Researcher: The site on this MarR family transcriptional regulator from Eubacteriales is crowded with acidic and basic side chains, spread over helices and short loops. How does an antibody grip a surface so comfortable in water?

Modeller: It has to compensate the charges it buries and find nonpolar surface to cover, such as the hydrocarbon stems of long side chains. All structures here are computed, as is every verdict on whether a swap helps, harms or spares binding; nothing is measured.

Researcher: The target sequence is MDNVLTTSLYLAFKKVHIHFTALAEEMGLDSAPLSALIKLWQQDGLTITELGEKLFLKASTITSLVDRMERDGLVRRERNHEDRRVVRIYLTEKARELQGKFPNFEQYIAEKTKDKLSKEETELLITLLNKMESAL

The starting antibody Fv, numbered sequentially along each chain, is VH: QVQLQQSGTELMRPGASVKISCKAFGYTYTYSGFNWMKQRPGQGLDWIGYIRSDGDYTTNNRKFKGKATLTVDRSSSTAYMELSSLTSEDSAVYYCAREKGLGWFLAYWGQGTLVTVSA VL: DIVLTQSPTYLAVSLGQRATISCRASESLSEDFSNYLHWYQQKPGQPPKLLIYRASKLASGIPARFSGSGSRTDFTLTINPVETDDVATYYCQQGYSLKLTFGSGTKLEIK

Here is the predicted structure of the unmutated complex.
């Protein structure tokens, strides 16, 4: 058998990402700001470094992304007055309003795959992907 | 249907100031703001700056620092650009443009405002 | 600043044939599988009109004979078939950085 694991993972991710990008466009966003918003909706006030780590972005890339999101009124920076190197990223009210318009993407993908992937298979897949991640 | 309407042609003398307007109709996207561009005859487009529709965020191209001042009137959905200390180098067509949502592309353009500065 | 280099500066194409315009960026315009490169058409005395956004997506009301491709630093606008209404100057523009920049333009003519 050919080694299809990495190819299968890549293709599945690409298809999920196409749906994610389409969702972002319906919300008037691009996929990168939406990804950042999702992290901040889970935990507001992340440092710019922490947000970059959660998104797997280089420092220059996360700085550029945050600059654009600040321009668009989605986030604001707050510099720590005791350690001015620490910059925390907070959602604006506008970004909180967008959270209410964000559908349950996990449920959306589950609905798209329900005829091919059972709930039990989905749970197993998540477990196996987590094992793979921790080994790498 | 989204429409941006700019103020009319301005015939100006060197050293004066001029204020150009851009009024938005039918635009319902929040937060994308107004972009301003300069185009000299037969030349390409220079981005001047951006102002968010709430008036609380502005960025300017360093090339136009001290030349262009951007403001917005939230109640009338109108953006303004003031050009100061006019010279012949400021003779151009000036465009305002807005993004479709927060997509960072310029979907909607005003018709342009010709500014002519003559000695 | 992100510099956009368009080629060719002038393009003459027979009616009904394919026109191809290139835009090369000095830095990658790609982030999270999105390409922040956009194409505009401008006719004399008119404002630019959006044709293609994010490298390959057709703007509302634009005919399907316009298409875009490319990623990272190399992008292409294609017009196929070329019609008389397509005589114009074409610009690429990047929206990756806060400072927007435009290519110098490509003037399309019918030969």
């Amino acid at each position: 058998m050919d080694n299809v694991l990495t190819t299968s993972l890549y293709l599945a991710f690409k298809k999920v990402h196409i749906h994610f990008t389409a969702l972002a466009e319906e919300m008037g966003l691009d996929s990168a700001p939406l990804s950042a918003l999702i992290k901040l909706w889970q935990q507001d006030g992340l440092t710019i470094t922490e947000l970059g780590e959660k998104l797997f972005l280089k420092a220059s890339t996360i700085t550029s992304l945050v600059d654009r999101m600040e321009r668009d009124g989605l986030v604001r920076r707050e510099r720590n007055h005791e350690d001015r190197r620490v910059v925390r990223i907070y959602l604006t009210e506008k970004a909180r309003e967008l959270q209410g318009k964000f559908p349950n993407f996990e449920q959306y993908i589950a609905e798209k795959t329900k005829d091919k992937l059972s709930k039990e298979e989905t749970e197993l897949l998540i477990t196996l992907l987590n094992k793979m991640e921790s080994a790498l | 249907q989204v429409q941006l309407q700019q103020s009319g042609t301005e015939l100006m003398r060197p050293g004066a100031s001029v204020k150009i307007s851009c009024k938005a109709f039918g635009y319902t996207y929040t937060y994308s703001g107004f972009n301003w561009m300069k185009q000299r005859p037969g030349q390409g487009l220079d981005w001047i700056g951006y102002i968010r529709s709430d008036g609380d965020y502005t960025t300017n191209n360093r090339k136009f620092k001290g030349k262009a001042t951007l403001t917005v009137d939230r109640s009338s959905s109108t953006a303004y650009m003031e050009l100061s200390s006019l010279t012949s180098e400021d003779s151009a067509v000036y465009y305002c443009a807005r993004e479709k949502g927060l997509g960072w592309f310029l979907a909607y353009w005003g018709q342009g405002t010709l500014v002519t500065v003559s000695a | 600043d992100i510099v956009l280099t368009q080629s060719p500066t002038y393009l003459a194409v027979s009616l009904g044939q394919r026109a191809t315009i290139s835009c090369r960026a000095s830095e990658s315009l790609s982030e999270d599988f999105s390409n922040y490169l956009h194409w505009y058409q401008q006719k004399p005395g008119q404002p630019p009109k959006l044709l293609i956004y994010r490298a390959s997506k057709l703007a509302s009301g634009i005919p399907a004979r316009f298409s875009g491709s490319g990623s990272r630093t190399d992008f292409t606008l294609t017009i196929n078939p070329v019609e008389t209404d397509d005589v114009a100057t074409y610009y690429c523009q990047q929206g990756y950085s806060l400072k927007l920049t435009f290519g110098s333009g490509t003037k399309l003519e019918i030969k």

What happens with VH Y50V?

Modeller: It is predicted to destabilize the complex. Tyr50, in CDR-H2, lies against Arg71 on a target helix. The valine variant cannot be placed reliably, so its contacts are unknown, but a short, branched side chain probably cannot replace the broad face that a ring offers an arginine.

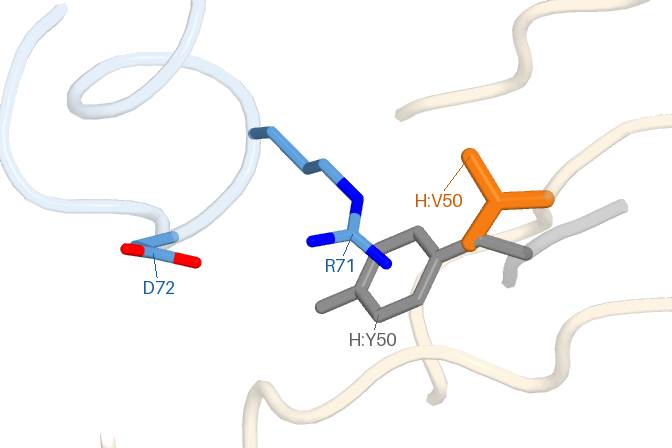
VH Y50V near target Arg71 and Asp72, with the old side chain gray, the new one orange and target residues blue. Only one of the repeated predictions is pictured each time, with dashes for its possible hydrogen bonds; a bond that most other predictions lack is treated as absent in the text.

Researcher: And VH Y50A/E99M?

Modeller: The predicted destabilization is large. Besides the ring, this removes CDR-H3 Glu99, which forms a salt bridge with target Arg71, although it also sits near the like-charged Asp72. No dependable pose emerges. Arg71 presumably loses both its cover and its countercharge, but the two effects cannot be separated.

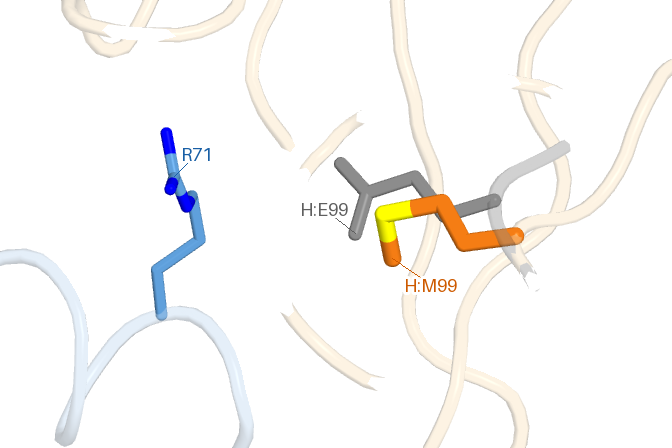
VH E99M beside target Arg71.

Researcher: What about VH Y57V?

Modeller: That is predicted to destabilize the complex greatly. Tyr57, also in CDR-H2, rests against target Glu70 and Arg71. With valine the binding arrangement is uncertain; it may lack the reach to cover those long side chains.

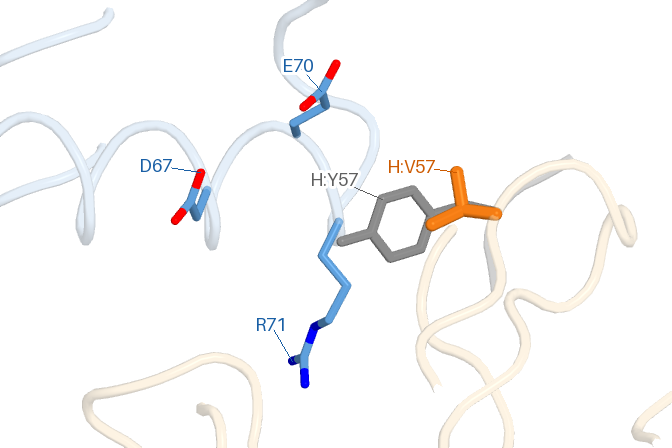
VH Y57V with target Asp67, Glu70 and Arg71.

Researcher: How does VL G95R fare?

Modeller: It is predicted to stabilize the complex and becomes the best design so far. Gly95, in CDR-L3, only grazes target Arg68. Arginine reaches a salt bridge with target Asp72 and lies against Arg71, plausibly gaining enough to offset the neighboring positive charge. VH Trp104 also shifts from target Arg68 and Asp72 toward Glu25, Gly28 and Leu29, so the benefit may not be purely local.

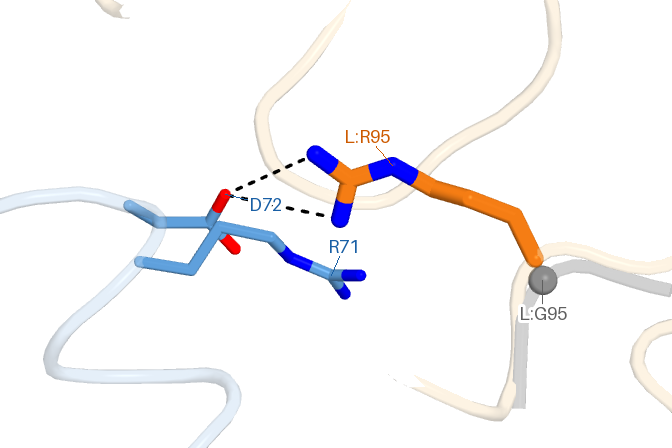
VL G95R with target Arg71 and Asp72.

Researcher: With VL Arg95 carried forward, what does VL K57N do?

Modeller: Predicted stability is essentially unchanged, and the swap is not kept. Lys57, in CDR-L2, pairs with target Glu25, whereas asparagine finds no lasting partner. The bridge may be worth little because water competes for it and VL Arg54 also pairs with Glu25.

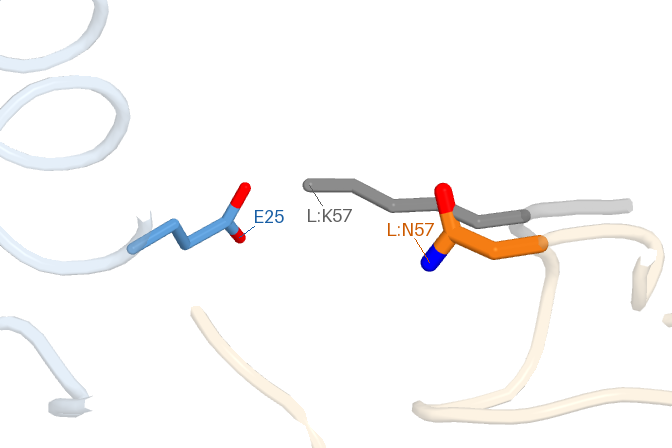
VL K57N near target Glu25.

Researcher: And VL L98G?

Modeller: A large loss of stability is predicted. Leu98, in CDR-L3, nestles against target Asp67, Arg68 and Arg71, and its backbone hydrogen-bonds to Arg71. The variant has no trustworthy pose. Glycine likely strips the nonpolar cover from this helix and loosens the binder's loop.

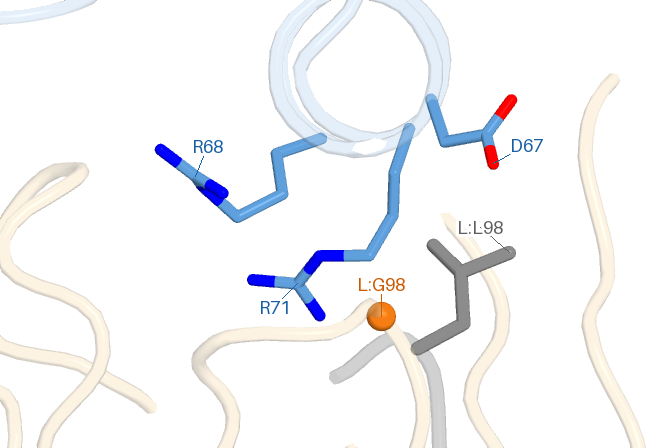
VL L98G with target Asp67, Arg68 and Arg71.

Researcher: What comes of VH Y57D/VL Y36G?

Modeller: Together they are predicted to destabilize the complex severely. VH Tyr57 covers target Glu70 and Arg71, while VL Tyr36, in CDR-L1, leans on the target's loop at Asp30. Both rings go, and the aspartate could be repelled by Glu70. With the pose unresolved, neither swap can be singled out.

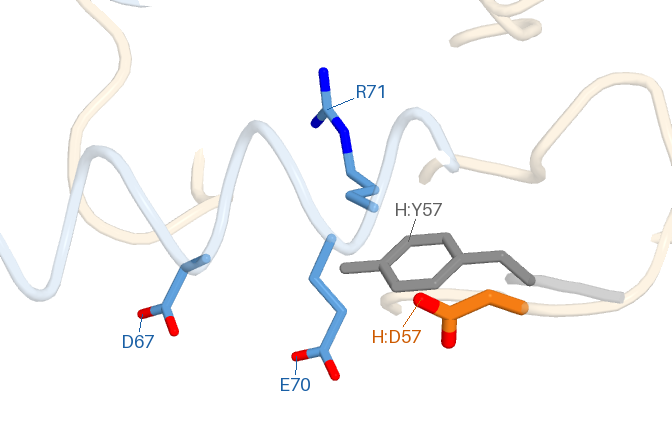
VH Y57D with target Asp67, Glu70 and Arg71.

Researcher: How about VH Y31P/R52K?

Modeller: This pair is predicted to be strongly destabilizing. Tyr31, in CDR-H1, contacts target Lys94; Arg52, in CDR-H2, hydrogen-bonds to the backbone of target Glu70 and lies against Gly73. The new contacts are uncertain. Lysine keeps the charge but lacks arginine's flat array of hydrogen-bond donors, and proline may distort its loop. Either could be responsible.

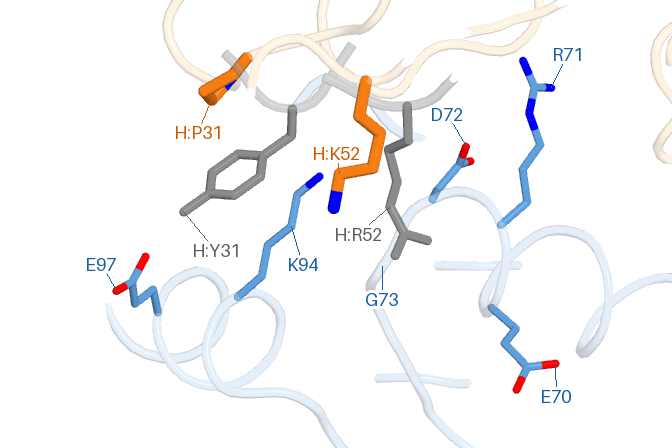
VH Y31P/R52K with target residues including Glu70, Arg71, Gly73 and Lys94.

Researcher: What does VL S97A do?

Modeller: The complex is predicted to be destabilized. Ser97, in CDR-L3, makes a backbone hydrogen bond to target Arg71, and alanine keeps no consistent contact. Since alanine has the same backbone, the contacts alone do not explain this; perhaps the serine hydroxyl helps shape the loop.

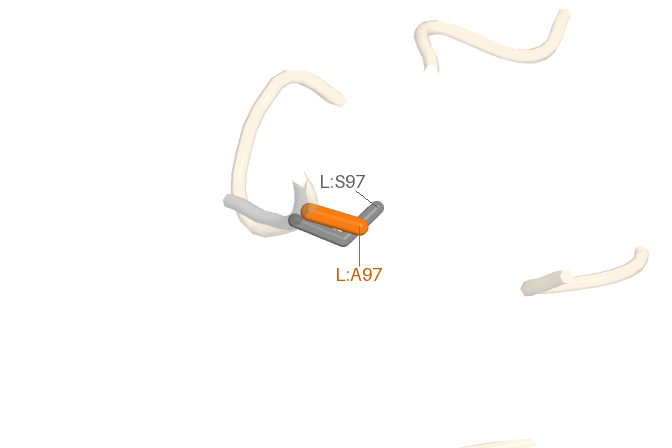
VL S97A, with no target residue close enough to be drawn.

Researcher: And VH R52T/VL L98R?

Modeller: Predicted stability falls sharply, and the binder cannot be positioned with confidence. Threonine is probably too short to reproduce VH Arg52's bond to the target's Glu70 backbone. At VL 98, a positive charge replaces the leucine lying against target Arg68 and Arg71, which could repel it. How the loss divides between them is unknown.

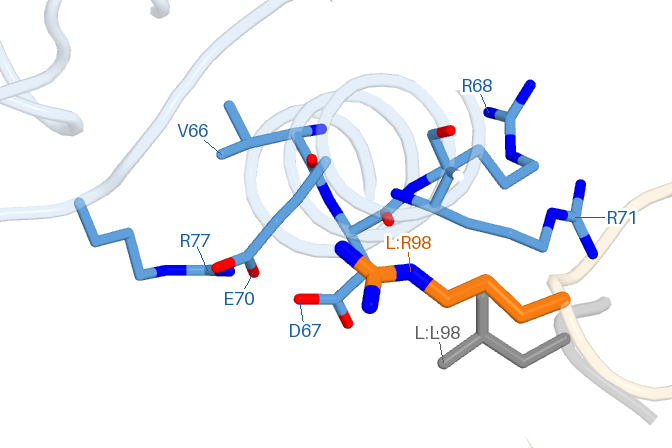
VL L98R, with the variant laid onto the earlier design's pose, near target Asp67, Arg68, Glu70 and Arg71.

Researcher: What about VH Y57I?

Modeller: It is predicted to destabilize the complex heavily, leaving no credible pose. Isoleucine is hydrophobic and larger than valine, yet it does not stand in for tyrosine over target Glu70 and Arg71. That suggests greasiness alone is insufficient here.

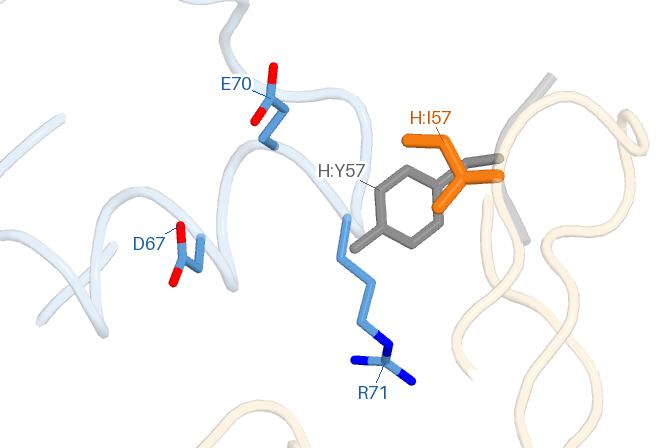
VH Y57I with target Asp67, Glu70 and Arg71.

Researcher: How does VL D32W turn out?

Modeller: The prediction is a less stable complex. Asp32, in CDR-L1, hydrogen-bonds to target Ser31 and, through its backbone, to His17. Tryptophan instead presses against target His17, Ser35 and Leu57. The added bulk apparently does not repay the lost hydrogen bonds.

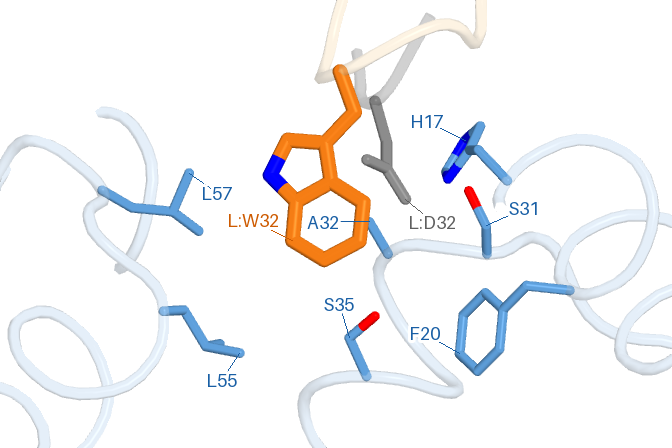
VL D32W with target residues including His17, Ser31, Ser35 and Leu57.

Researcher: And VH Y57S?

Modeller: Serine is predicted to destabilize the complex substantially. Where tyrosine spans target Glu70 and Arg71, it makes no persistent contact. A hydroxyl on a short side chain is not enough, and the valine, isoleucine and aspartate variants also fit a need for tyrosine's reach and flat ring.

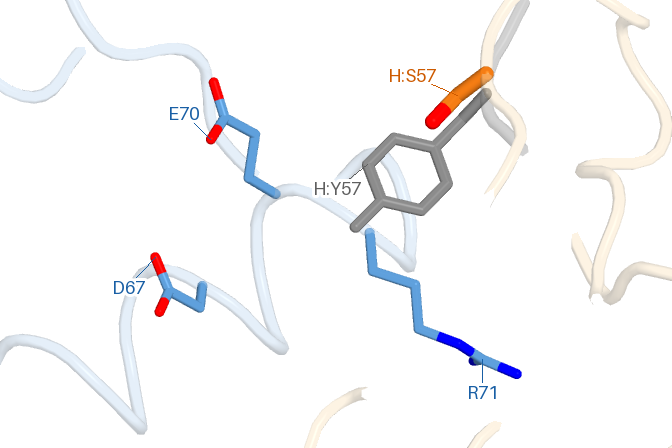
VH Y57S with target Asp67, Glu70 and Arg71.

Researcher: What happens with VH R52Q/VL R54Y?

Modeller: A major destabilization is predicted, with no settled pose. VH Arg52's contacts with the target's Glu70 backbone and Gly73 are at stake, as are the salt bridges from VL Arg54, in CDR-L2, to target Glu25 and Asp30. Neutral replacements cannot compensate those acids. Every variant lacking Arg52 fares badly, but each carries a second swap, so its own importance remains an inference.

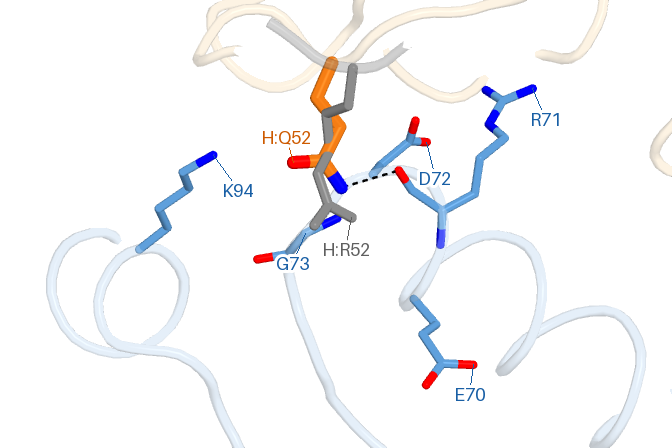
VH R52Q with target residues including Glu70, Arg71 and Gly73.

Researcher: How about VH Y50F?

Modeller: It is predicted to stabilize the complex, giving a new best design so far. Phenylalanine lies against target Arg71 just as tyrosine does, so the contacts do not explain the gain. Alongside the valine result, it suggests that the ring is what matters, while the hydroxyl may cost something to bury.

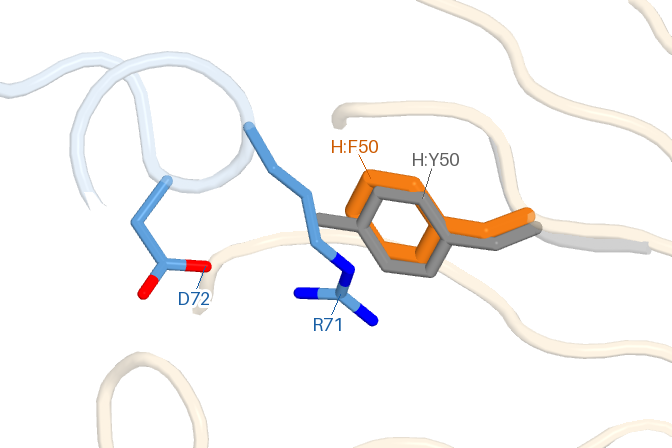
VH Y50F with target Arg71 and Asp72.

Researcher: With VH Phe50 and VL Arg95 in place, what does VH G103Q/VL K99T do?

Modeller: The pair is predicted to stabilize the complex, and both swaps join the best design so far. VH Gly103, in CDR-H3, only brushes target Asp30 and Asp72, whereas glutamine settles against Glu25, Gly28 and Leu29. VL 99, in CDR-L3, has no regular target contact as lysine or threonine.

Elsewhere, VH Leu102 reaches target Lys94 and the framework residue VL Tyr53 meets Glu25, while VH Tyr57 leaves Glu70. Fuller coverage of the target's loop is a plausible explanation, but neither swap appears alone, so the credit stays shared.

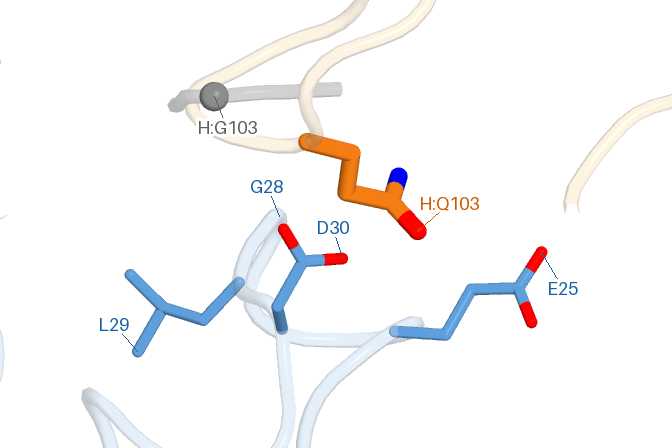
VH G103Q, with the old binder laid onto the new pose, beside target Glu25, Gly28, Leu29 and Asp30.

Researcher: And VH Q103Y?

Modeller: It is predicted to destabilize the complex markedly. Tyrosine keeps glutamine's contacts, adds target Asp30 and hydrogen-bonds to the Glu25 backbone. However, VH Arg52 loses a hydrogen bond to the target's Arg71 backbone, VH Leu102 leaves Lys94, and VL Tyr53 no longer lies against Glu25, though VH Tyr57 regains Glu70. The rigid ring may improve its own fit by displacing the wider interface.

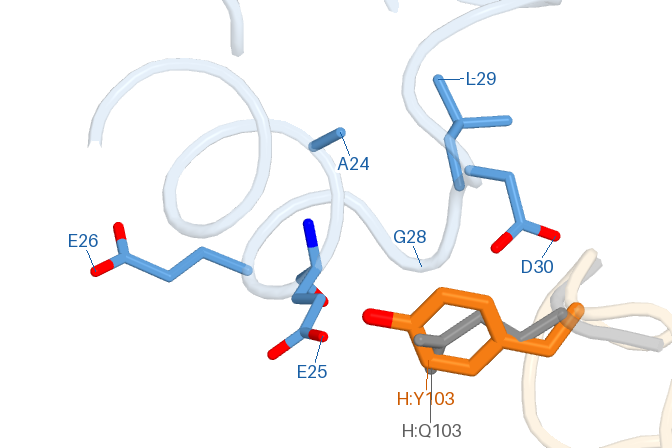
VH Q103Y with target residues including Glu25, Gly28, Leu29 and Asp30.

Researcher: Which design is best overall?

Modeller: The one combining VH Y50F/G103Q with VL G95R/K99T. It is predicted to form a far more stable complex than the starting antibody, with a confidently modelled interface. Its sequence is VH: QVQLQQSGTELMRPGASVKISCKAFGYTYTYSGFNWMKQRPGQGLDWIGFIRSDGDYTTNNRKFKGKATLTVDRSSSTAYMELSSLTSEDSAVYYCAREKGLQWFLAYWGQGTLVTVSA VL: DIVLTQSPTYLAVSLGQRATISCRASESLSEDFSNYLHWYQQKPGQPPKLLIYRASKLASGIPARFSGSGSRTDFTLTINPVETDDVATYYCQQRYSLTLTFGSGTKLEIK

In this model VL Arg95 no longer shows its salt bridge to target Asp72, and VH Trp104 is back against Arg68 and Asp72, so the reason for the G95R gain remains tentative.

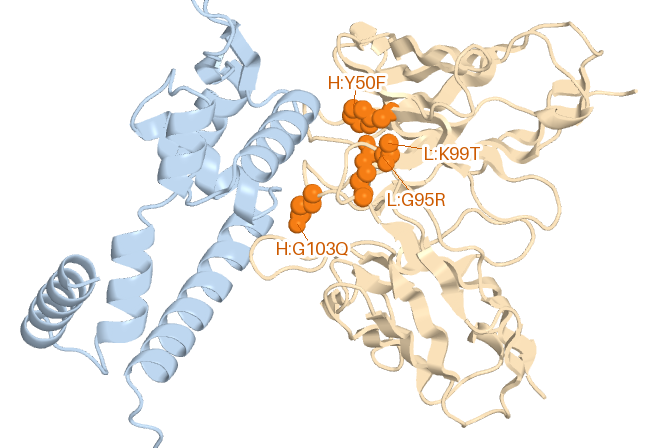
The whole final complex, with the target pale blue, the binder pale orange and side chains that differ from the start as orange spheres.

Researcher: So what does this target want from a binder?

Modeller: Above all, the predictions favor enclosing target Arg71 and its helix. That calls for rings at VH 50 and 57, phenylalanine at the first and tyrosine at the second, with leucine at VL 98, serine at VL 97 and arginine rather than glycine at VL 95. They also support keeping VH Glu99 as a countercharge and VH Arg52 as a donor to the target's backbone, though that evidence comes from paired swaps.

Along target Glu25 to Asp30, they favor flexible, polar glutamine at VH 103, as seen together with VL Thr99, and the best design retains VH Leu102, VL Tyr36 and VL Arg54 there. VL Asp32 suits target His17 and Ser31, while the charge at VL 57 appears dispensable.

They argue against small or branched replacements for the CDR-H2 rings, glycine at VL 98, and bulky aromatics at VH 103 or VL 32, where extra contact comes at the expense of existing hydrogen bonds.